User: Which surface of staphostatin B, from Staphylococcus, does this nanobody cover?

Target: MDKININVKYLESLSKAEEELLNHFKGEWISQDDSLSVNIRILFAEPSDLEDIYDIKTISTTDNELTLSQTSTQDFVVCLKKKDLQHISYEVMDIEGIGSSKPYLLEKG

Starting binder: EVQLVESGGGLVQAGGSLRLSCVASGITIDDNIMAWYRQPPGNERDWVATIYGGETKYADSVKGRFTVSRDNAKNTLYLQMNSLEPEDTATYYCWDVFRNIWGQGTLVTVSS

Predicted complex (target, then binder):
């Protein structure tokens, strides 16, 4: 099983609806074939020594979508989309949308 | 354990060529989005090239001189670097973009 850890830096400027969408993505998400686990956490305190710290690049409650980036690799984004209460999709793409990973459908773990 | 290991770096004269290798273990690199980055001495990492499926993209500074490719049988990503310039001097890193896994890097020094 591949394991991906995503630590999202909290933004105080989020609306209540945006916070609710962000909180939906929290936790462990597992692909149906158990080949991939994505663990998403929200960091509320000053960053520590942790690697894999992501900034929110965009959040859309209309599209149920969250995009994340790291400072040193801002040409690429992690794209998360809420599918329903128990499922999200996960993919990585360049910011121009020309190349992307295979999207994964993940179930709440 | 998932690992990326770069090799093939070294000292080369301007105008010369090198081929870098990035060998993956613990995963299969086919269909994954992967990239080469480089870090010049005392500077930040800069994007060099990306490969995804049958498509490739290159930074303007390396277009026409560098070619990224992969060999699925060897689970290896390559960077062919031609017409090297002193400005290409850097530590070159392989990055599995999807898994956010970096290699340790390989140093390329281009002397005039």
């Amino acid at each position: 099983m591949d394991k991906i850890n995503i630590n999202v830096k909290y933004l105080e400027s989020l609306s209540k609806a945006e916070e609710e969408l962000l909180n939906h993505f929290k936790g462990e998400w597992i692909s149906q074939d158990d080949s991939l686990s994505v663990n998403i956490r929200i960091l509320f305190a000053e960053p520590s020594d942790l690697e894999d710290i992501y900034d929110i690049k965009t959040i859309s409650t209309t599209d149920n979508e969250l995009t994340l980036s790291q400072t040193s690799t801002q040409d690429f984004v992690v794209c998360l989309k809420k599918k329903d209460l128990q499922h999200i999709s996960y993919e990585v793409m360049d910011i121009e949308g020309i190349g992307s990973s295979k999207p994964y459908l993940l179930e709440k773990g | 354990e998932v690992q990326l290991v770069e090799s093939g770096g070294g000292l080369v004269q301007a105008g010369g060529s090198l081929r870098l290798s990035c060998v993956a273990s613990g995963i299969t690199i086919d269909d994954n989005i992967m990239a080469w980055y480089r870090q010049p001495p005392g500077n930040e990492r800069d994007w060099v090239a990306t490969i995804y499926g049958g498509e490739t993209k290159y930074a303007d500074s390396v277009k026409g001189r560098f070619t990224v490719s992969r060999d699925n049988a060897k689970n290896t990503l390559y960077l062919q670097m031609n017409s090297l310039e002193p400005e290409d001097t850097a530590t070159y890193y392989c990055w599995d973009v999807f898994r956010n896994i970096w290699g340790q890097g390989t140093l390329v020094t281009v002397s005039s």

Model: It covers several strands, including the target's F76, Y90, V92 and Y104, and loops around T73 and S100. Numbering is sequential along each chain, not by an antibody scheme. All structures and outcomes here are computed, not measured. Each trial is compared with the parent, the best design so far.

User: The binder's I33, in CDR1, rests against the target's F76. What is the expected outcome of I33L?

Model: Probably diminished binding. The complex cannot be modelled reliably. Leucine is equally hydrophobic, so side-chain shape may matter here.

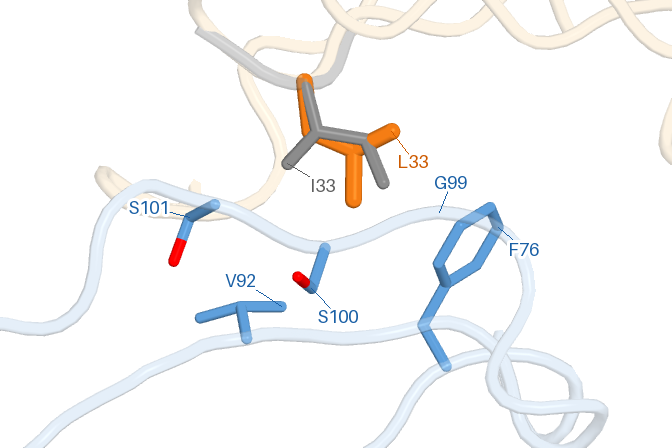
I33L overlaid on the parent's pose near F76 and V92, with the old side chain gray, the new one orange and target residues blue. Throughout, dashed lines are the polar contacts of just the one model drawn; the description keeps to bonds found in a majority of the models.

User: Is I33S, at that same contact with F76, likely to strengthen binding?

Model: No, it probably weakens it. Again no dependable pose emerges. Small, polar serine presumably covers the aromatic ring poorly.

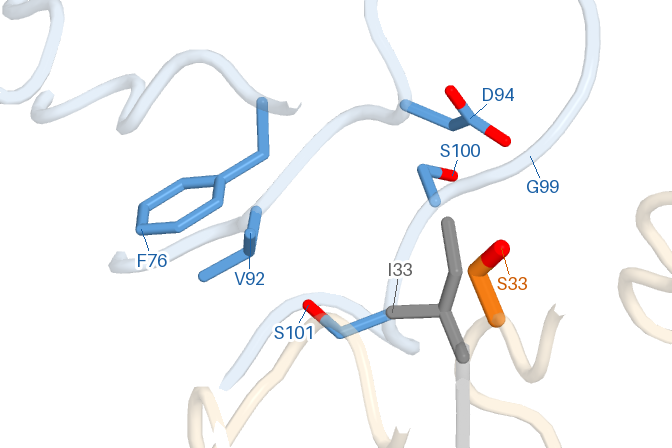
I33S near the target's F76, V92 and S100.

User: The binder's F98, in CDR3, touches the target's I4, L36, Y90, V92, S101 and Y104, and its backbone hydrogen-bonds to Y90. Would F98V tighten or loosen the grip?

Model: Tighten it, by prediction, and it is carried forward. Valine keeps the backbone bond and the Y104 contact, while the binder's W47 gains D75 and its V97 gains V92. A smaller side chain may let the neighbours settle closer.

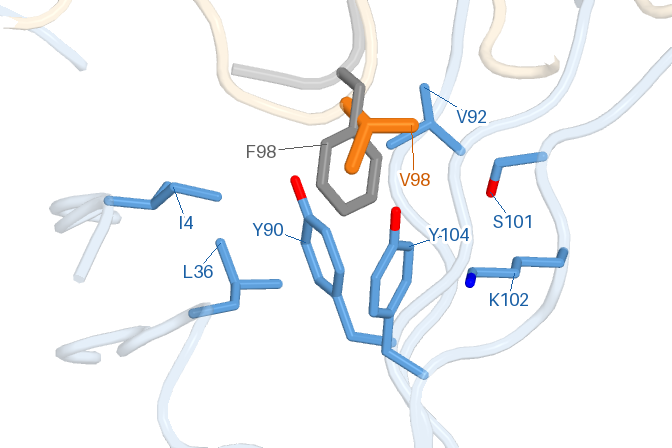
F98V among the target's Y90, V92 and Y104.

User: In this parent, I33 touches F76 and S100. If the binder carried I33L now, would binding get stronger?

Model: No, it is predicted to weaken. Leucine touches the same residues, and the binder's K57 gains a hydrogen bond to the E96 backbone, so the contacts don't explain the decline.

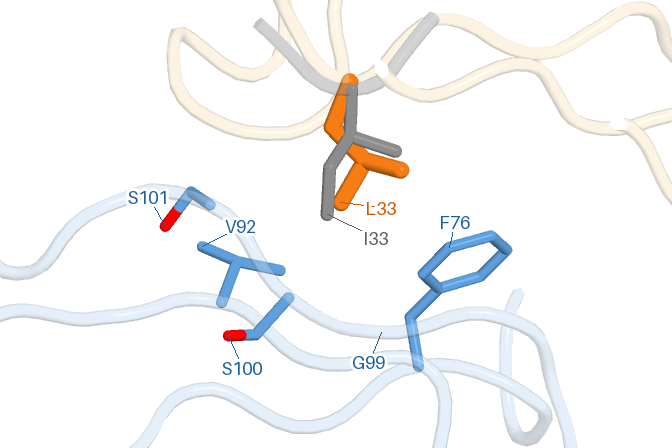
I33L beside the target's F76 and S100.

User: The binder's N32 has no steady contact, I33 meets F76 and S100, and Y52, in CDR2, touches S100 and S101 and hydrogen-bonds to the S100 backbone. What is expected of N32A+I33L+Y52W?

Model: Probably diminished binding, with no trustworthy pose. I33L alone already hurts this parent, so the other replacements cannot be judged.

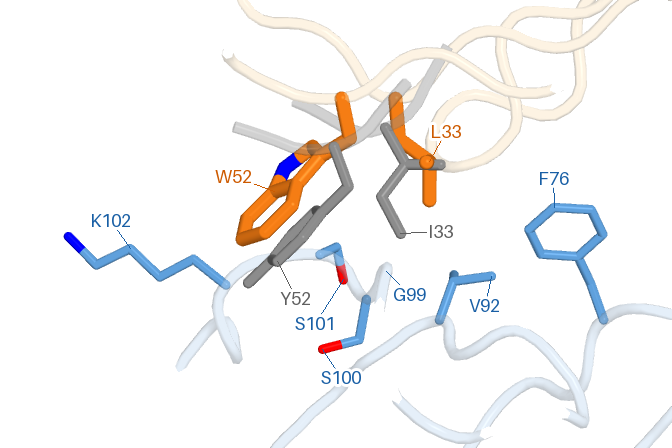
I33L and Y52W near the target's F76, S100 and S101.

User: The binder's W95 lies against T73 and F76. Is W95Y likely to strengthen binding?

Model: No, probably neutral, so W95 stays. Tyrosine keeps F76 but loses T73. The binder's Y37 reaches D75, and its Y52 trades the S100 hydrogen bond for one to D94. A smaller ring seems adequate beside F76.

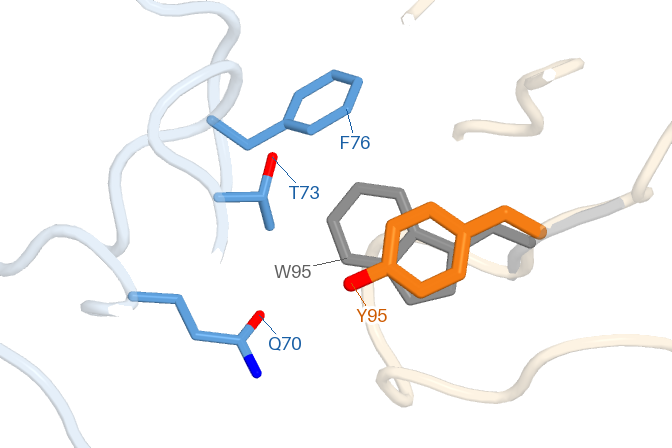
W95Y beside the target's T73 and F76.

User: The binder's R99 forms a salt bridge with the target's D2. Would R99G tighten or loosen the grip?

Model: Loosen it greatly, the predictions suggest, and no reliable pose remains. Glycine removes the charge pair and adds flexibility to CDR3, and either could be costly.

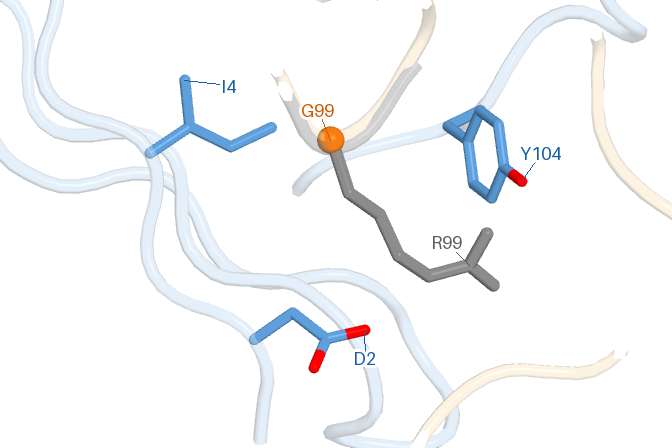
R99G overlaid on the parent's pose near the target's D2, I4 and Y104.

User: The binder's N32 makes no lasting contact, I33 touches F76 and S100, and V97 touches F76 and V92. With N32A+I33L+V97P, would binding get stronger?

Model: Yes, it is predicted to, and all three enter the parent. A32 stays free, L33 meets F76 and V92, and P97 keeps F76. The binder's A35, T50 and K57 gain F76, I98 and E96, respectively. Proline might steady CDR3 and make room for leucine, but no replacement can be credited alone.

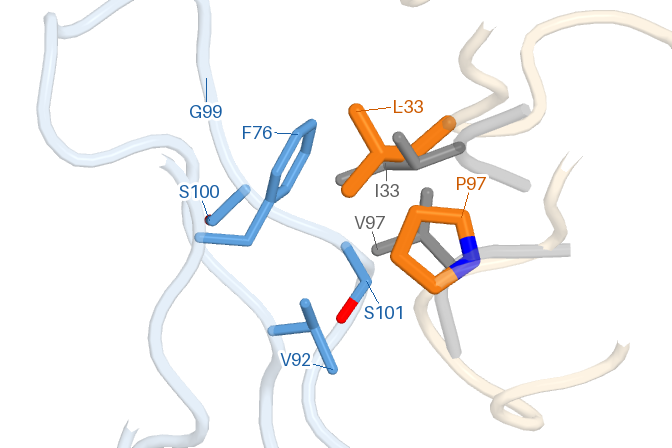
I33L and V97P beside the target's F76 and V92.

User: Now the binder's L33 touches F76 and V92, Y52 lies along G99 and S100 with its hydrogen bond, and V98 bonds to Y90 and touches V92 and Y104. What is expected of L33F+Y52F+V98R?

Model: Probably much diminished binding, without a credible pose. Extra bulk at 33 or a charge among hydrophobic residues at 98 could be responsible, but the effects are not separated.

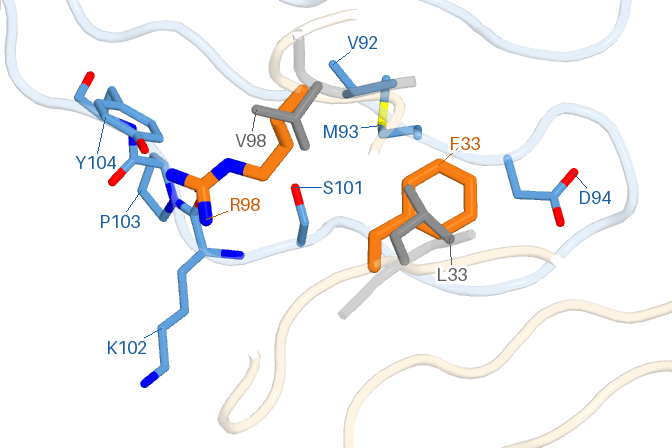
V98R and L33F near the target's V92, S101 and Y104.

User: The binder's K57 touches E96 and I98 and forms a salt bridge with E96. Is K57Y likely to strengthen binding?

Model: No, it probably weakens it greatly. Tyrosine touches I98 and G99 but leaves E96. The binder's T50 loses I98, while Y52 gains S101. A rigid, neutral ring may suit this acidic loop less well than flexible, positive lysine.

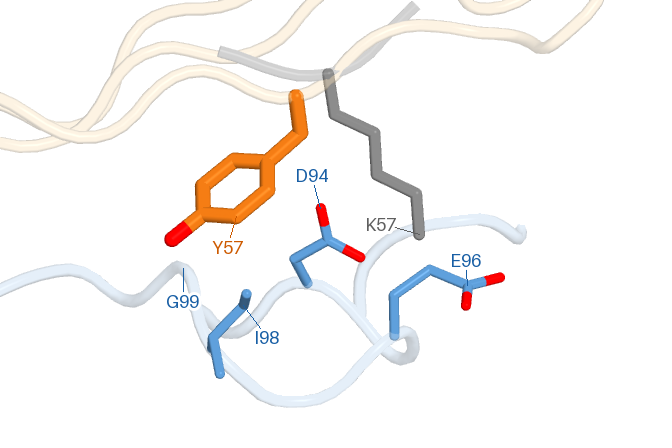
K57Y near the target's E96, I98 and G99.

User: The binder's Y52 touches G99 and S100 and hydrogen-bonds to the S100 backbone. Would Y52F tighten or loosen the grip?

Model: Neither, likely, so the parent stands. The ring keeps both contacts without the hydrogen bond, suggesting the hydroxyl is dispensable. K57's salt bridge also disappears, so losing that bridge may not fully explain K57Y.

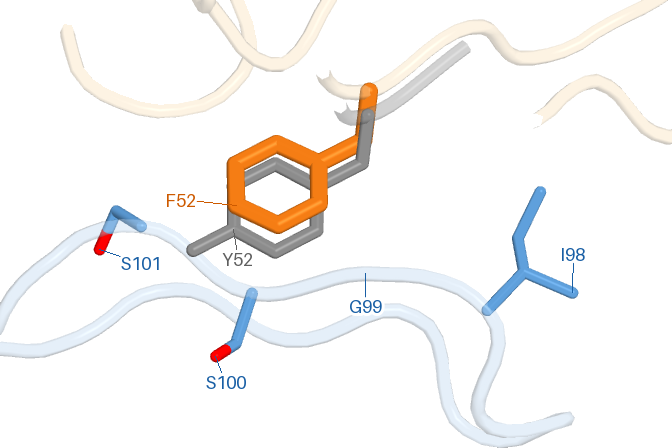
Y52F along the target's G99 and S100.

User: The binder's A35 sits against F76. If the binder carried A35K, would binding get stronger?

Model: No, it is expected to weaken sharply, and no convincing pose is found. Lysine would presumably bury a charge in a hydrophobic spot.

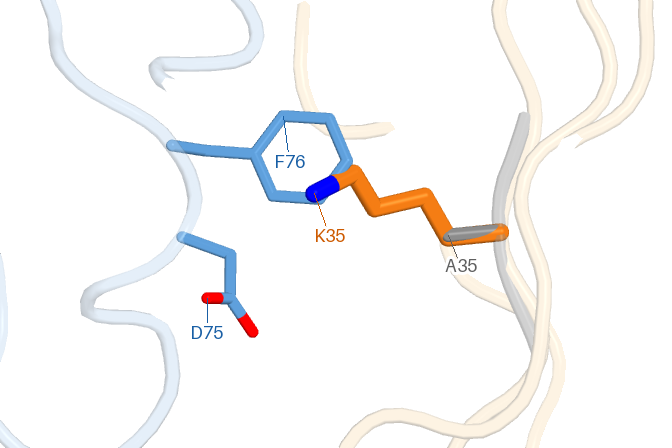
A35K overlaid on the parent's pose near the target's D75 and F76.

User: What is the expected outcome of A35I, at the same F76 contact?

Model: Probably unchanged binding, so A35 stays. Isoleucine touches F76. The binder's Y37 gains a hydrogen bond to D75, W47 gains F76 and Y52 gains S101, but L33 and T50 lose F76, and T50 loses I98. The gains and losses seem to cancel.

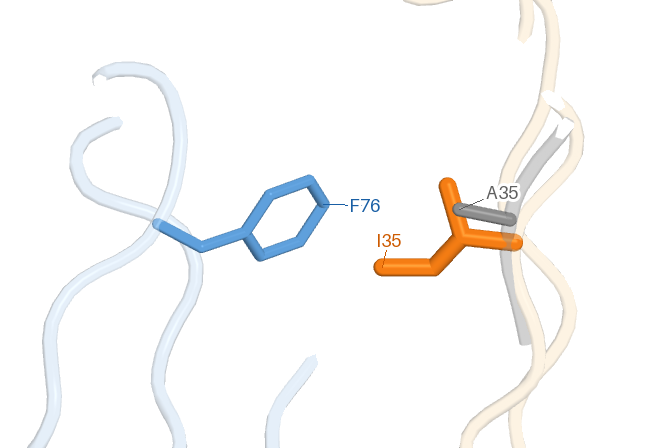
A35I against the target's F76.

User: Is A35P, also replacing the alanine against F76, likely to strengthen binding?

Model: Yes, likely by a large margin, and it joins the parent. Proline keeps F76, while the binder's P97 moves from F76 to V92, T50 loses I98 and K57 lies less closely against E96. These shifts hardly explain the gain. Perhaps proline's compact ring fits the aromatic face and stiffens the backbone.

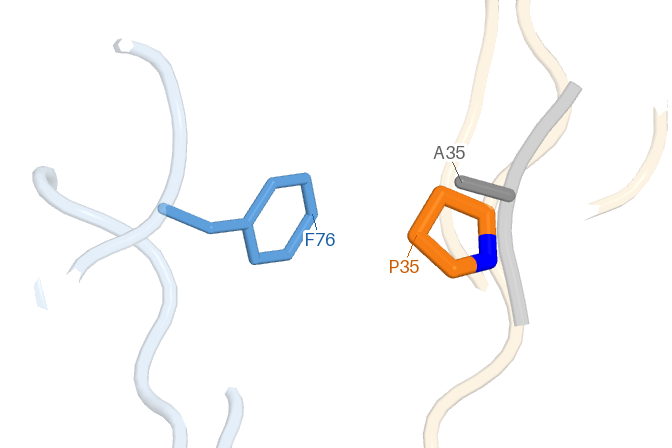
A35P against the target's F76.

User: The binder's T50 touches F76, Y52 touches G99 and bonds to S100, and W95 touches T73 and F76. Would T50F+Y52Q+W95F tighten or loosen the grip?

Model: Loosen it considerably, by prediction. F50 leaves F76 for D94 and G99, Q52 keeps the S100 bond but loses G99, and F95 keeps only F76. Among other shifts, the binder's Y37 loses T73 and W47 loses D75. The packing around F76 may be disturbed, though no single replacement can be blamed.

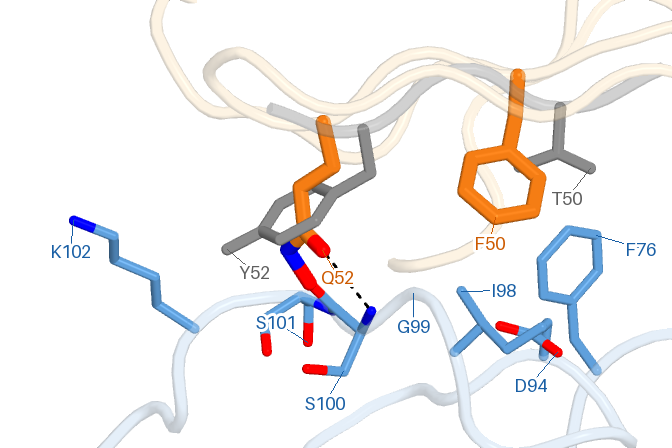
Y52Q and T50F near the target's F76, D94, G99 and S100.

User: The parent's Y52 still touches G99 and S100 and bonds to the S100 backbone. With Y52W, would binding get stronger?

Model: Yes, it is expected to, and it is kept. Tryptophan covers I98 and G99 without that bond. The binder's L33 gains G99, while K57 gives up I98. Together with Y52F, this suggests that aromatic surface matters more here than the hydrogen bond.

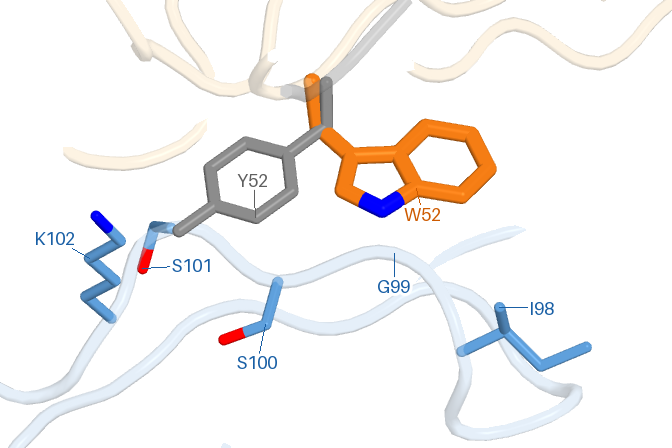
Y52W beside the target's I98 and G99.

User: The binder's L33 touches F76, V92 and G99 through S101, R99 pairs with D2, and N100 hydrogen-bonds to D52. What is expected of L33Y+R99T+N100Y?

Model: Probably much diminished binding, with no reliable pose, so the parent stays. Crowding at 33 or loss of the polar contacts could each contribute. The removal of R99 echoes R99G, but is not isolated here.

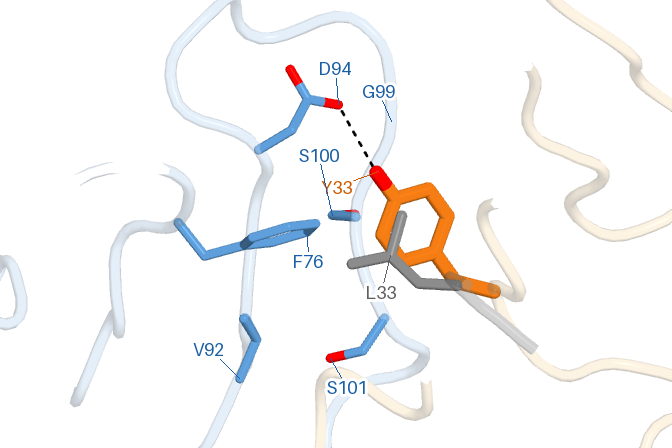
L33Y near the target's F76, V92 and S100.

User: Which design is best overall, and what does this target want from a binder?

Model: The best carries N32A+I33L+A35P+Y52W+V97P+F98V. It has a confidently modelled interface and is predicted to bind far better than the start.

Final binder: EVQLVESGGGLVQAGGSLRLSCVASGITIDDALMPWYRQPPGNERDWVATIWGGETKYADSVKGRFTVSRDNAKNTLYLQMNSLEPEDTATYYCWDPVRNIWGQGTLVTVSS

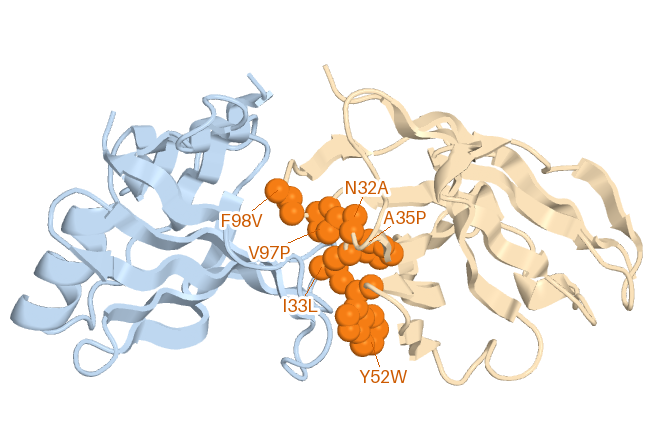
The whole final complex, with the target pale blue, the binder pale orange and side chains that differ from the start as orange spheres.

The predictions favor a snug, largely hydrophobic surround for the target's F76, formed by the binder's L33, P35, Y37, W47, T50 and W95. Position 35 does best with proline, and 95 accepts tryptophan or tyrosine. Leucine at 33 appears in an improvement only alongside A32 and P97. Position 52 prefers a broad aromatic ring over the target's I98 and G99, while 98 prefers compact valine beside Y104, with its backbone bonded to Y90.

Around this core, the predictions favor keeping the binder's R99 and K57 positive, opposite the target's D2 and E96. The binder's N100 bonds to D52, though it is never tested alone. They disfavor serine at 33, lysine at 35, tyrosine at 57 and glycine at 99. Aromatics at 33 or 50 and arginine at 98 are also suspect, but only on the evidence of combined replacements.